Student: How does a small helical binder grip a site where hydrophobic side chains lie among charges of both signs? The target is an MPN domain-containing protein.

Target sequence: MRNKQVLSSWSAVIDYCHAAMAHETKEQFRILFLDKRNTLIADEVQQQGTIDHTPVYPREVVKRALELSATALILVHNHPSGDPTPSRADIDMTKLIAEAAKPLGIALHDHVIIGKDGHVSLKGLRLF

Starting binder: PSKETIQIFIDIIEELIKENSLFKEAYKREVKIAKKNKGGGNALYRALVSVLRELEKKVKKME

Predicted structure:
Amino acid sequence: MRNKQVLSSWSAVIDYCHAAMAHETKEQFRILFLDKRNTLIADEVQQQGTIDHTPVYPREVVKRALELSATALILVHNHPSGDPTPSRADIDMTKLIAEAAKPLGIALHDHVIIGKDGHVSLKGLRLF
Amino acid sequence: PSKETIQIFIDIIEELIKENSLFKEAYKREVKIAKKNKGGGNALYRALVSVLRELEKKVKKME
């Protein structure tokens, strides 16, 4: 039986995200699915299926959380520019996911944007 | 609940019922009851939440 990774502190989450995404040169959207103890039950990259970037849809995030019986989520993506400043689209998507997930018993803990030399937490900026 | 959230729930339900016709009949029935008996956004919203919880249980059984 494998040990499951527990993301028990903010710095553990940030370290994990940097390790996973620090060298990515293309925009990648990643979702950390957690149980009620904040054990990482799945870590999924939302794969683009075309030459162009495929948008992340809130319904797909929430549907996947239901399929995995997750009780919490962390959204992570990088900006290839290196600038972790959230776009309006980042903020709007985050709000919709949080609003849709909440009545289903799924907490959106944060949305973190990884830049070249730092990160931005949308929850920390109170953007949702 | 926002109308965007309600649409998200409808879209998830529609995707899930494409995979199983038994889910489709259950969901049509629940939504129809909600629309007829109570009207308004809150009744539809509660019906959709109930349907999504039922779907979650069925998906877990298939794992």
């Amino acid at each position: 039986m494998r040990n499951k990774q527990v993301l028990s502190s903010w710095s553990a989450v940030i370290d994990y995200c940097h390790a996973a995404m620090a060298h990515e040169t293309k925009e990648q959207f990643r979702i950390l699915f957690l149980d009620k103890r904040n054990t990482l039950i799945a870590d999924e990259v939302q794969q683009q299926g075309t030459i162009d970037h495929t948008p992340v849809y809130p319904r797909e995030v929430v549907k996947r959380a239901l399929e995995l019986s997750a009780t919490a989520l962390i959204l992570v993506h990088n900006h290839p520019s290196g600038d972790p400043t959230p776009s309006r689209a980042d903020i709007d998507m985050t709000k919709l996911i949080a609003e849709a997930a909440k009545p289903l018993g799924i907490a959106l803990h944060d949305h973190v944007i990884i830049g070249k030399d730092g990160h931005v937490s949308l929850k920390g900026l109170r953007l949702f | 609940p926002s109308k965007e959230t309600i649409q998200i729930f409808i879209d998830i339900i529609e995707e899930l019922i494409k995979e199983n016709s038994l889910f489709k009949e259950a969901y049509k029935r629940e939504v129809k009851i909600a629309k007829k008996n109570k009207g308004g956004g809150n009744a539809l919203y509660r019906a959709l939440v109930s349907v999504l919880r039922e779907l979650e249980k069925k998906v877990k059984k298939m794992e």

Tutor: It has to cover nonpolar surface while leaving charged groups with partners or water. Every structure and outcome here is a computed prediction, untested by experiment. Each mutant is built on, and compared with, the best design so far, the incumbent.

Student: Take S to H at position 2 and T to H at position 5. Both original residues hydrogen-bond to target E99, and T5 also touches target A100.

Tutor: Predicted affinity is lower, and no reliable pose emerges. Histidine may be too bulky to replace these small hydroxyl side chains.

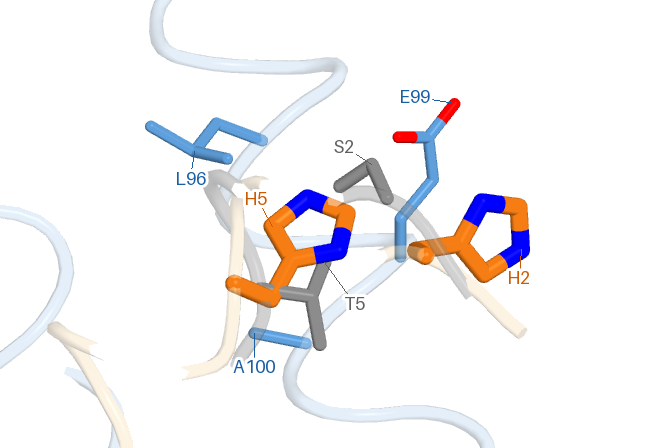
Histidines at binder positions 2 and 5 near target L96, E99 and A100, with old side chains gray, new ones orange and target residues blue. Throughout, dashed lines are the polar contacts of just the one model drawn; the discussion ignores those that don't recur across predictions.

Student: What about E to W at position 15, L to H at 16 and Y to F at 45? E15 forms a salt bridge with target R59, E15 and L16 touch target K63, and Y45 meets target P103.

Tutor: This mutant is predicted to bind more weakly. Its placement is uncertain, though losing the charge pair could contribute.

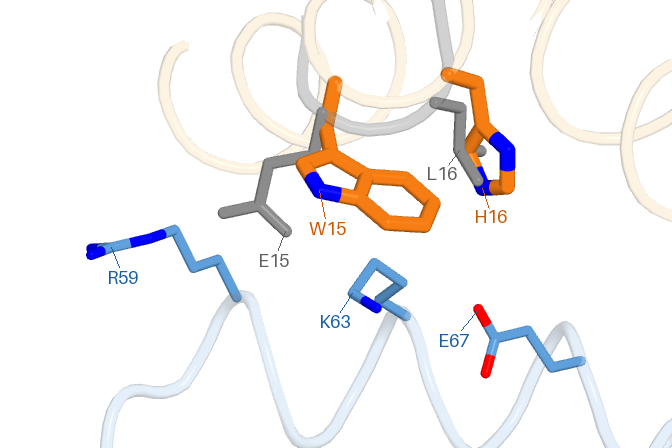
E to W at 15 and L to H at 16, with target R59, K63 and E67.

Student: And I to W at position 8 with E to D at 19? In the first helix, I8 nestles against target R59, L96 and A100, while E19 grazes target K63.

Tutor: Predicted affinity is far lower, with no dependable pose. Tryptophan may overfill the space that isoleucine occupies.

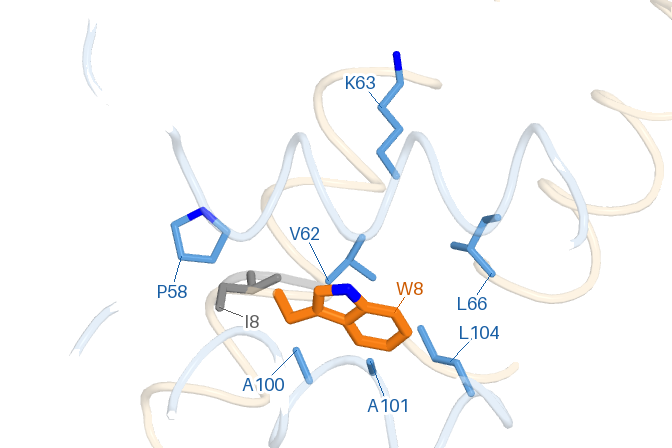
I to W at 8, overlaid on the incumbent's pose, near target P58, V62, A100 and L104.

Student: Consider S to Y at position 2 and L to W at 52. S2 bonds to target E99, and L52, in the third helix, rests on target L104.

Tutor: The pair is expected to hurt greatly. The geometry is unresolved, but either large ring might crowd the interface.

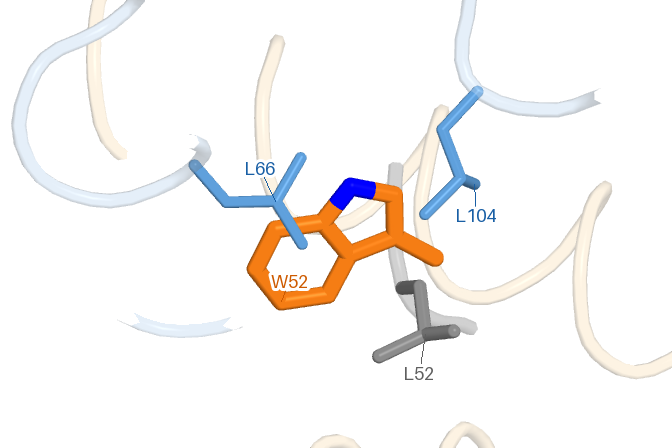
L to W at 52, beside target L66 and L104.

Student: What of S to L at position 2 and E to L at 4, where the binder touches target E99 and L96, respectively?

Tutor: Binding is predicted to be weaker. No clear pose explains it, although leucine cannot supply serine's side-chain hydrogen bond.

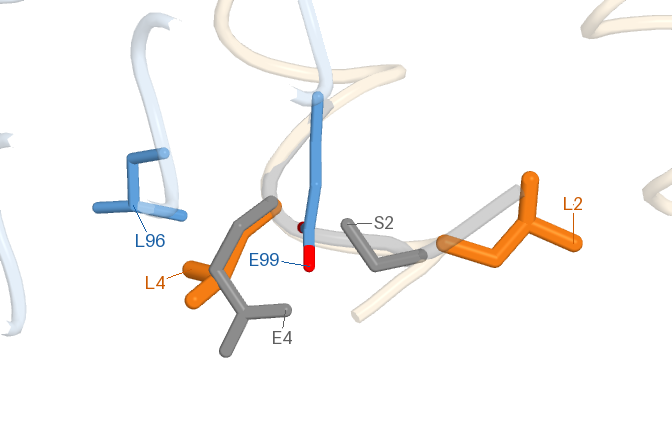
Leucines at binder positions 2 and 4, with target L96 and E99.

Student: Take E to K at position 56 and V to F at 59. These third-helix residues lie against target L66 and E67, respectively.

Tutor: Predicted affinity is far higher, making this the incumbent. K56 keeps the L66 contact and hydrogen-bonds to the backbone of target L104 and G105, while F59 covers target L66 and E67. Binder V49 and R53 gain contacts with target P103. Lysine probably suits the backbone carbonyls and the ring buries more surface, but their contributions cannot be separated.

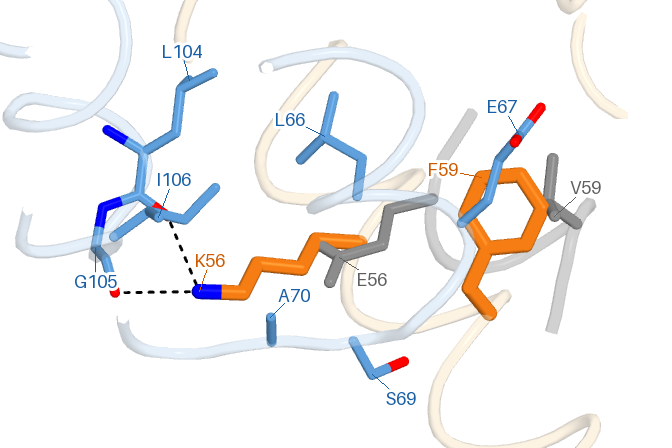
E to K at 56 and V to F at 59, near target L66, E67, L104 and G105.

Student: How about T to H at position 5 and E to I at 15? T5 bonds to target E99, and E15 pairs with target R59.

Tutor: Much weaker binding is predicted. The binder has no convincing placement, perhaps because both polar interactions are disrupted.

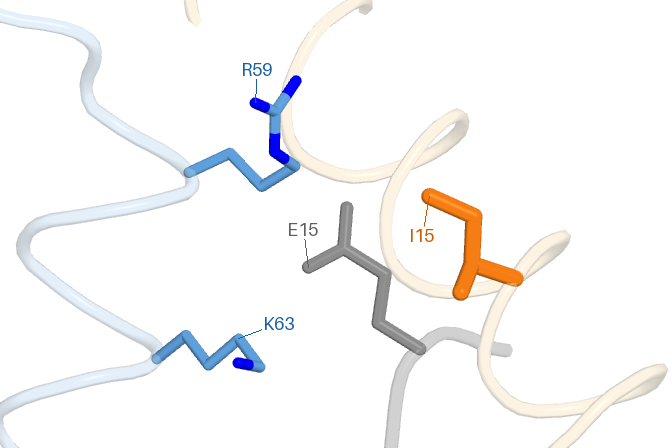
E to I at 15, overlaid on the incumbent's pose, with target R59 and K63.

Student: And D to T at position 11 with E to R at 63? D11 leans on target R59, and the binder's terminal E63 brushes target L68 and S69.

Tutor: These changes are expected to help, and both carry forward. T11 still touches target R59, R63 hydrogen-bonds to the backbone of target L68, and K56 gains a bond to target S69, though binder I8 and E15 lose some packing. Better anchoring of the tail may be the reason.

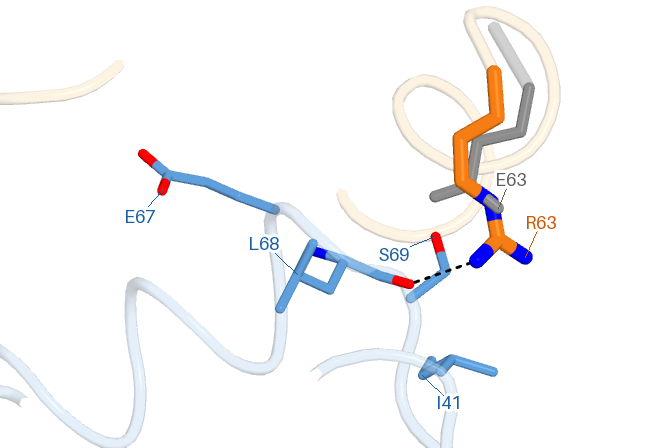
E to R at binder position 63, near target E67, L68 and S69.

Student: Consider K to G at position 18 and R to K at 53. K18 has no lasting target contact, while R53 bonds to the backbone of target P103.

Tutor: Predicted affinity is lower. K53 hardly reaches P103, and binder E19 loses a salt bridge with target K63. Lysine's shorter reach may matter, and glycine may loosen the helix.

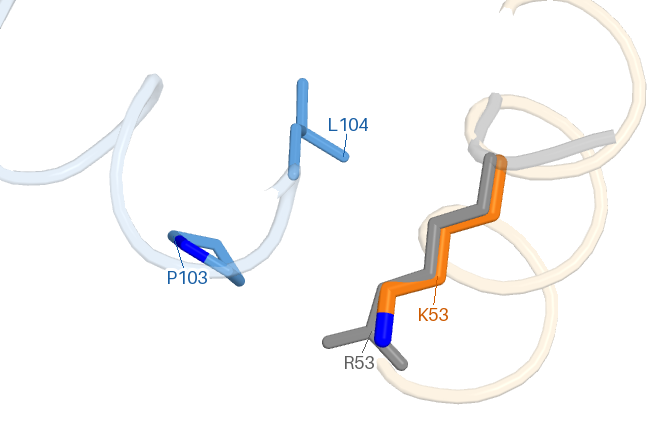
R to K at 53, beside target P103 and L104.

Student: What about I to A at position 8, F to L at 9 and F to M at 59? I8 touches target R59 and L96, F9 covers target A100, P103 and L104, and F59 meets target L66 and E67.

Tutor: Together they are expected to hurt badly. No trustworthy pose results, and reduced hydrophobic packing is a plausible cause.

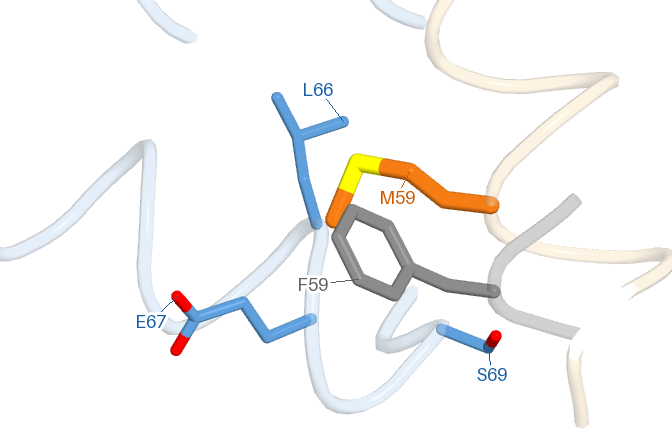
F to M at binder position 59, with target L66, E67 and S69.

Student: Take I to H at position 8 and E to M at 15. I8 sits against target R59 and L96, and E15 now bridges target R59 and K63.

Tutor: Predicted affinity is much lower, and the arrangement is uncertain. Presumably it is costly to make a packing residue polar while removing an acid between two bases.

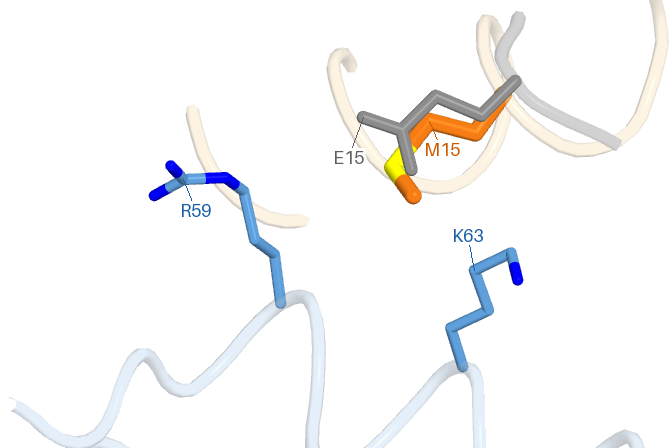
E to M at 15, near target R59 and K63.

Student: And S to P at position 21 with R to N at 63? S21, in the second helix, makes no regular contact, and R63 bonds to target L68.

Tutor: Predicted affinity is about the same, so the incumbent stays. P21 remains unengaged, and N63 bonds to the backbone of target E67, apparently an even trade.

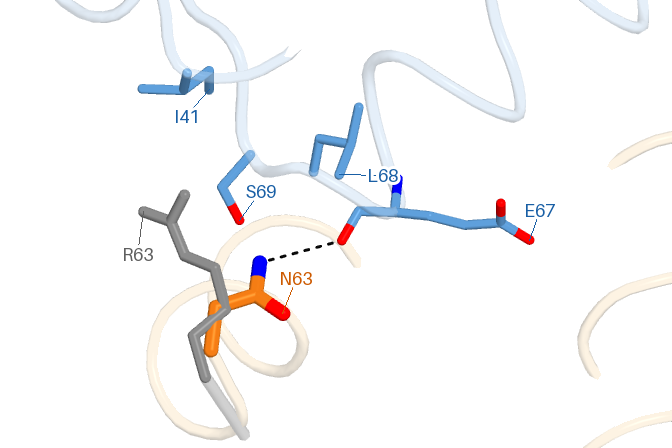
R to N at binder position 63, with target E67, L68 and S69.

Student: Suppose R to N at position 63 comes with L to F at 55 and K to I at 58, two third-helix sites without steady target contacts.

Tutor: That mutant is predicted to bind more tightly and becomes the incumbent. N63 bonds to target S69 and the E67 backbone, while K56 loses contacts with target S69 and A70. F55 and I58 stay off the target, so contacts don't readily explain the gain. They might stabilize the binder itself.

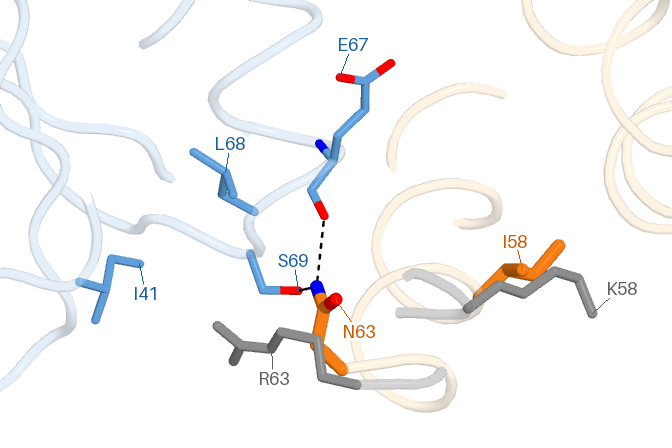
R to N at 63 and K to I at 58, with target I41, E67, L68 and S69.

Student: What of F to M at position 9 and V to Y at 49? Both residues touch target P103, and F9 also covers target A100 and L104.

Tutor: Expect this to hurt binding. M9 holds no stable contact, Y49 stays on P103, and binder R53 loses its bond there. Methionine probably covers this patch less well than the ring.

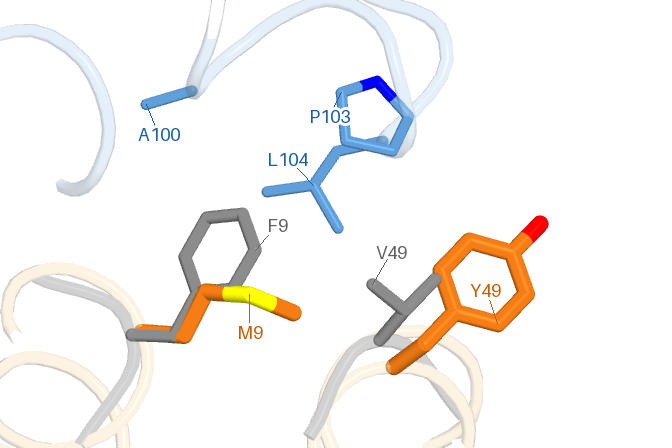
F to M at 9 and V to Y at 49, near target A100, P103 and L104.

Student: Consider E to I at position 15 and L to R at 52. E15 pairs with target R59 and K63, and L52 contacts target L104.

Tutor: Far weaker binding is predicted, without a credible pose. Losing salt bridges and pushing a charge against leucine could both contribute.

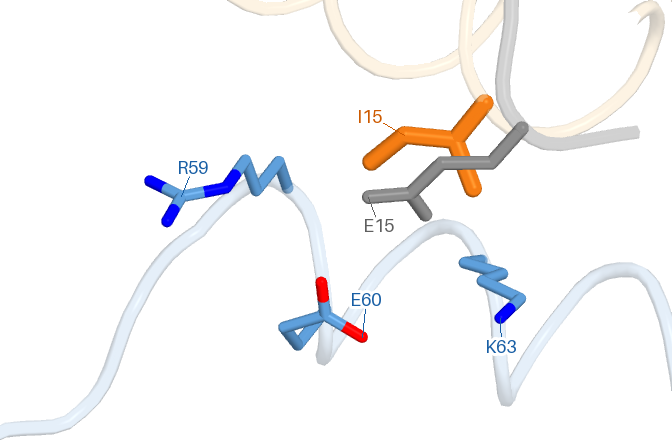
E to I at 15, with target R59, E60 and K63.

Student: How about T to K at position 5, F to W at 9 and E to W at 15? On the target, T5 meets E99 and A100, F9 the patch around P103, and E15 both R59 and K63.

Tutor: Predicted affinity is lower. K5 forms a salt bridge with target E99, W9 bonds to the backbone of target A100, and W15 lies across target K63, L66 and E67. These gains seemingly cannot offset losing E15's salt bridges and binder S2's bonds to E99.

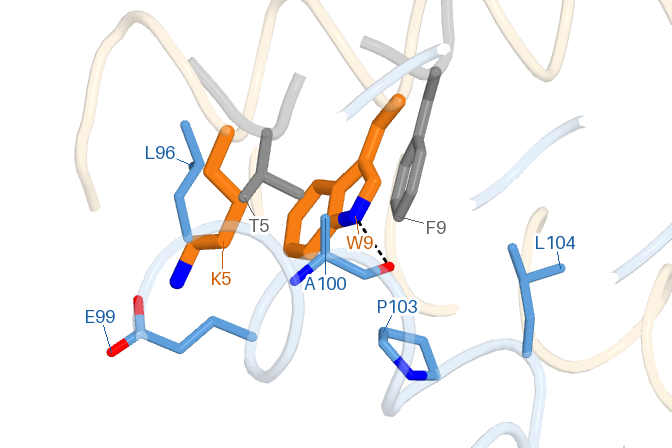
F to W at 9 and T to K at 5, near target E99, A100 and P103.

Student: And F to L at position 9, L to F at 16 and E to Q at 19? F9 covers that same patch, L16 touches target K63, and E19 pairs with K63 but sits near target E67, another acid.

Tutor: Predicted binding is essentially unchanged, and the incumbent stands. L9 and Q19 scarcely touch the target, whereas F16 spreads over target K63, L66 and E67. Added packing and relief of that repulsion may balance the losses.

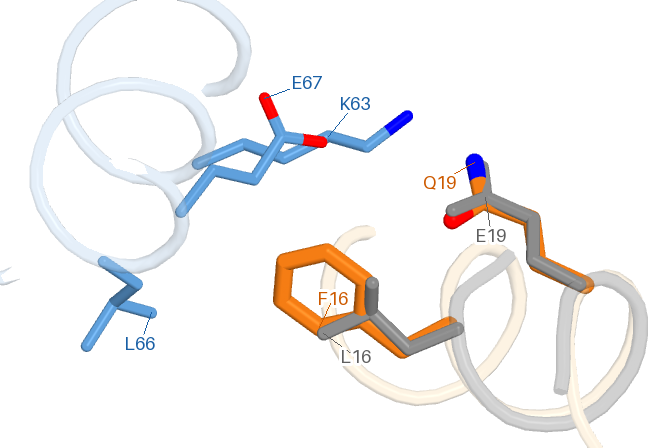
L to F at 16 and E to Q at 19, with target K63, L66 and E67.

Student: Take E to Q at position 15 and L to Q at 16. Both residues contact target K63, and E15 also pairs with target R59.

Tutor: This mutant is predicted to bind much more weakly, with its position left in doubt. Glutamine has roughly glutamate's shape, hinting that charge matters, but losing leucine could also be responsible.

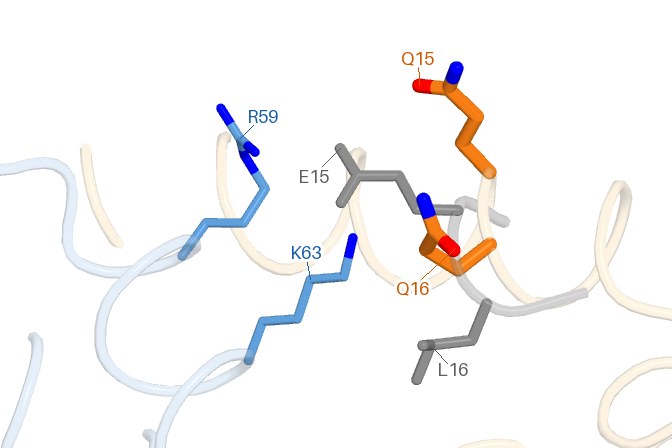
Glutamines at binder positions 15 and 16, overlaid on the incumbent's pose, near target R59 and K63.

Student: Which design comes out best overall?

Tutor: The incumbent carrying T11, F55, K56, I58, F59 and N63. Its predicted affinity is far higher than the starting binder's, and its interface is modelled with confidence.

Final binder: PSKETIQIFITIIEELIKENSLFKEAYKREVKIAKKNKGGGNALYRALVSVLREFKKIFKKMN

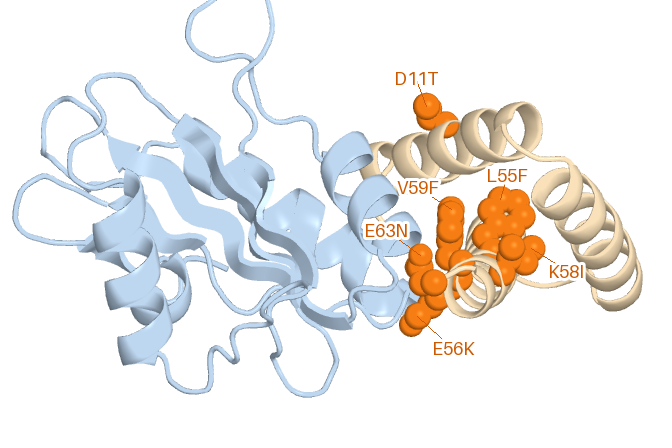
The final complex, with the target pale blue, the binder pale orange and side chains that differ from the start as orange spheres.

Student: So what does this target want from a binder?

Tutor: Since the changes come in groups, individual preferences are inferences. In the middle, the predictions favor hydrophobic side chains that fit: binder I8, F9, I12 and L52 against target V62, L96, A100, P103 and L104. Around them, they favor small hydroxyl residues at 2 and 5 for target E99, an acid at 15 for target R59 and K63, and a nonpolar residue at 16. Toward the binder's end, they favor R53 and K56 bonding to the backbone at target P103 and L104, an aromatic at 59 over target L66 and E67, and a hydrogen-bond donor at 63.

They disfavor combinations that remove the acid at 15, replace the small hydroxyl residues, shrink position 8, or put tryptophan or polar side chains at 8 or 52.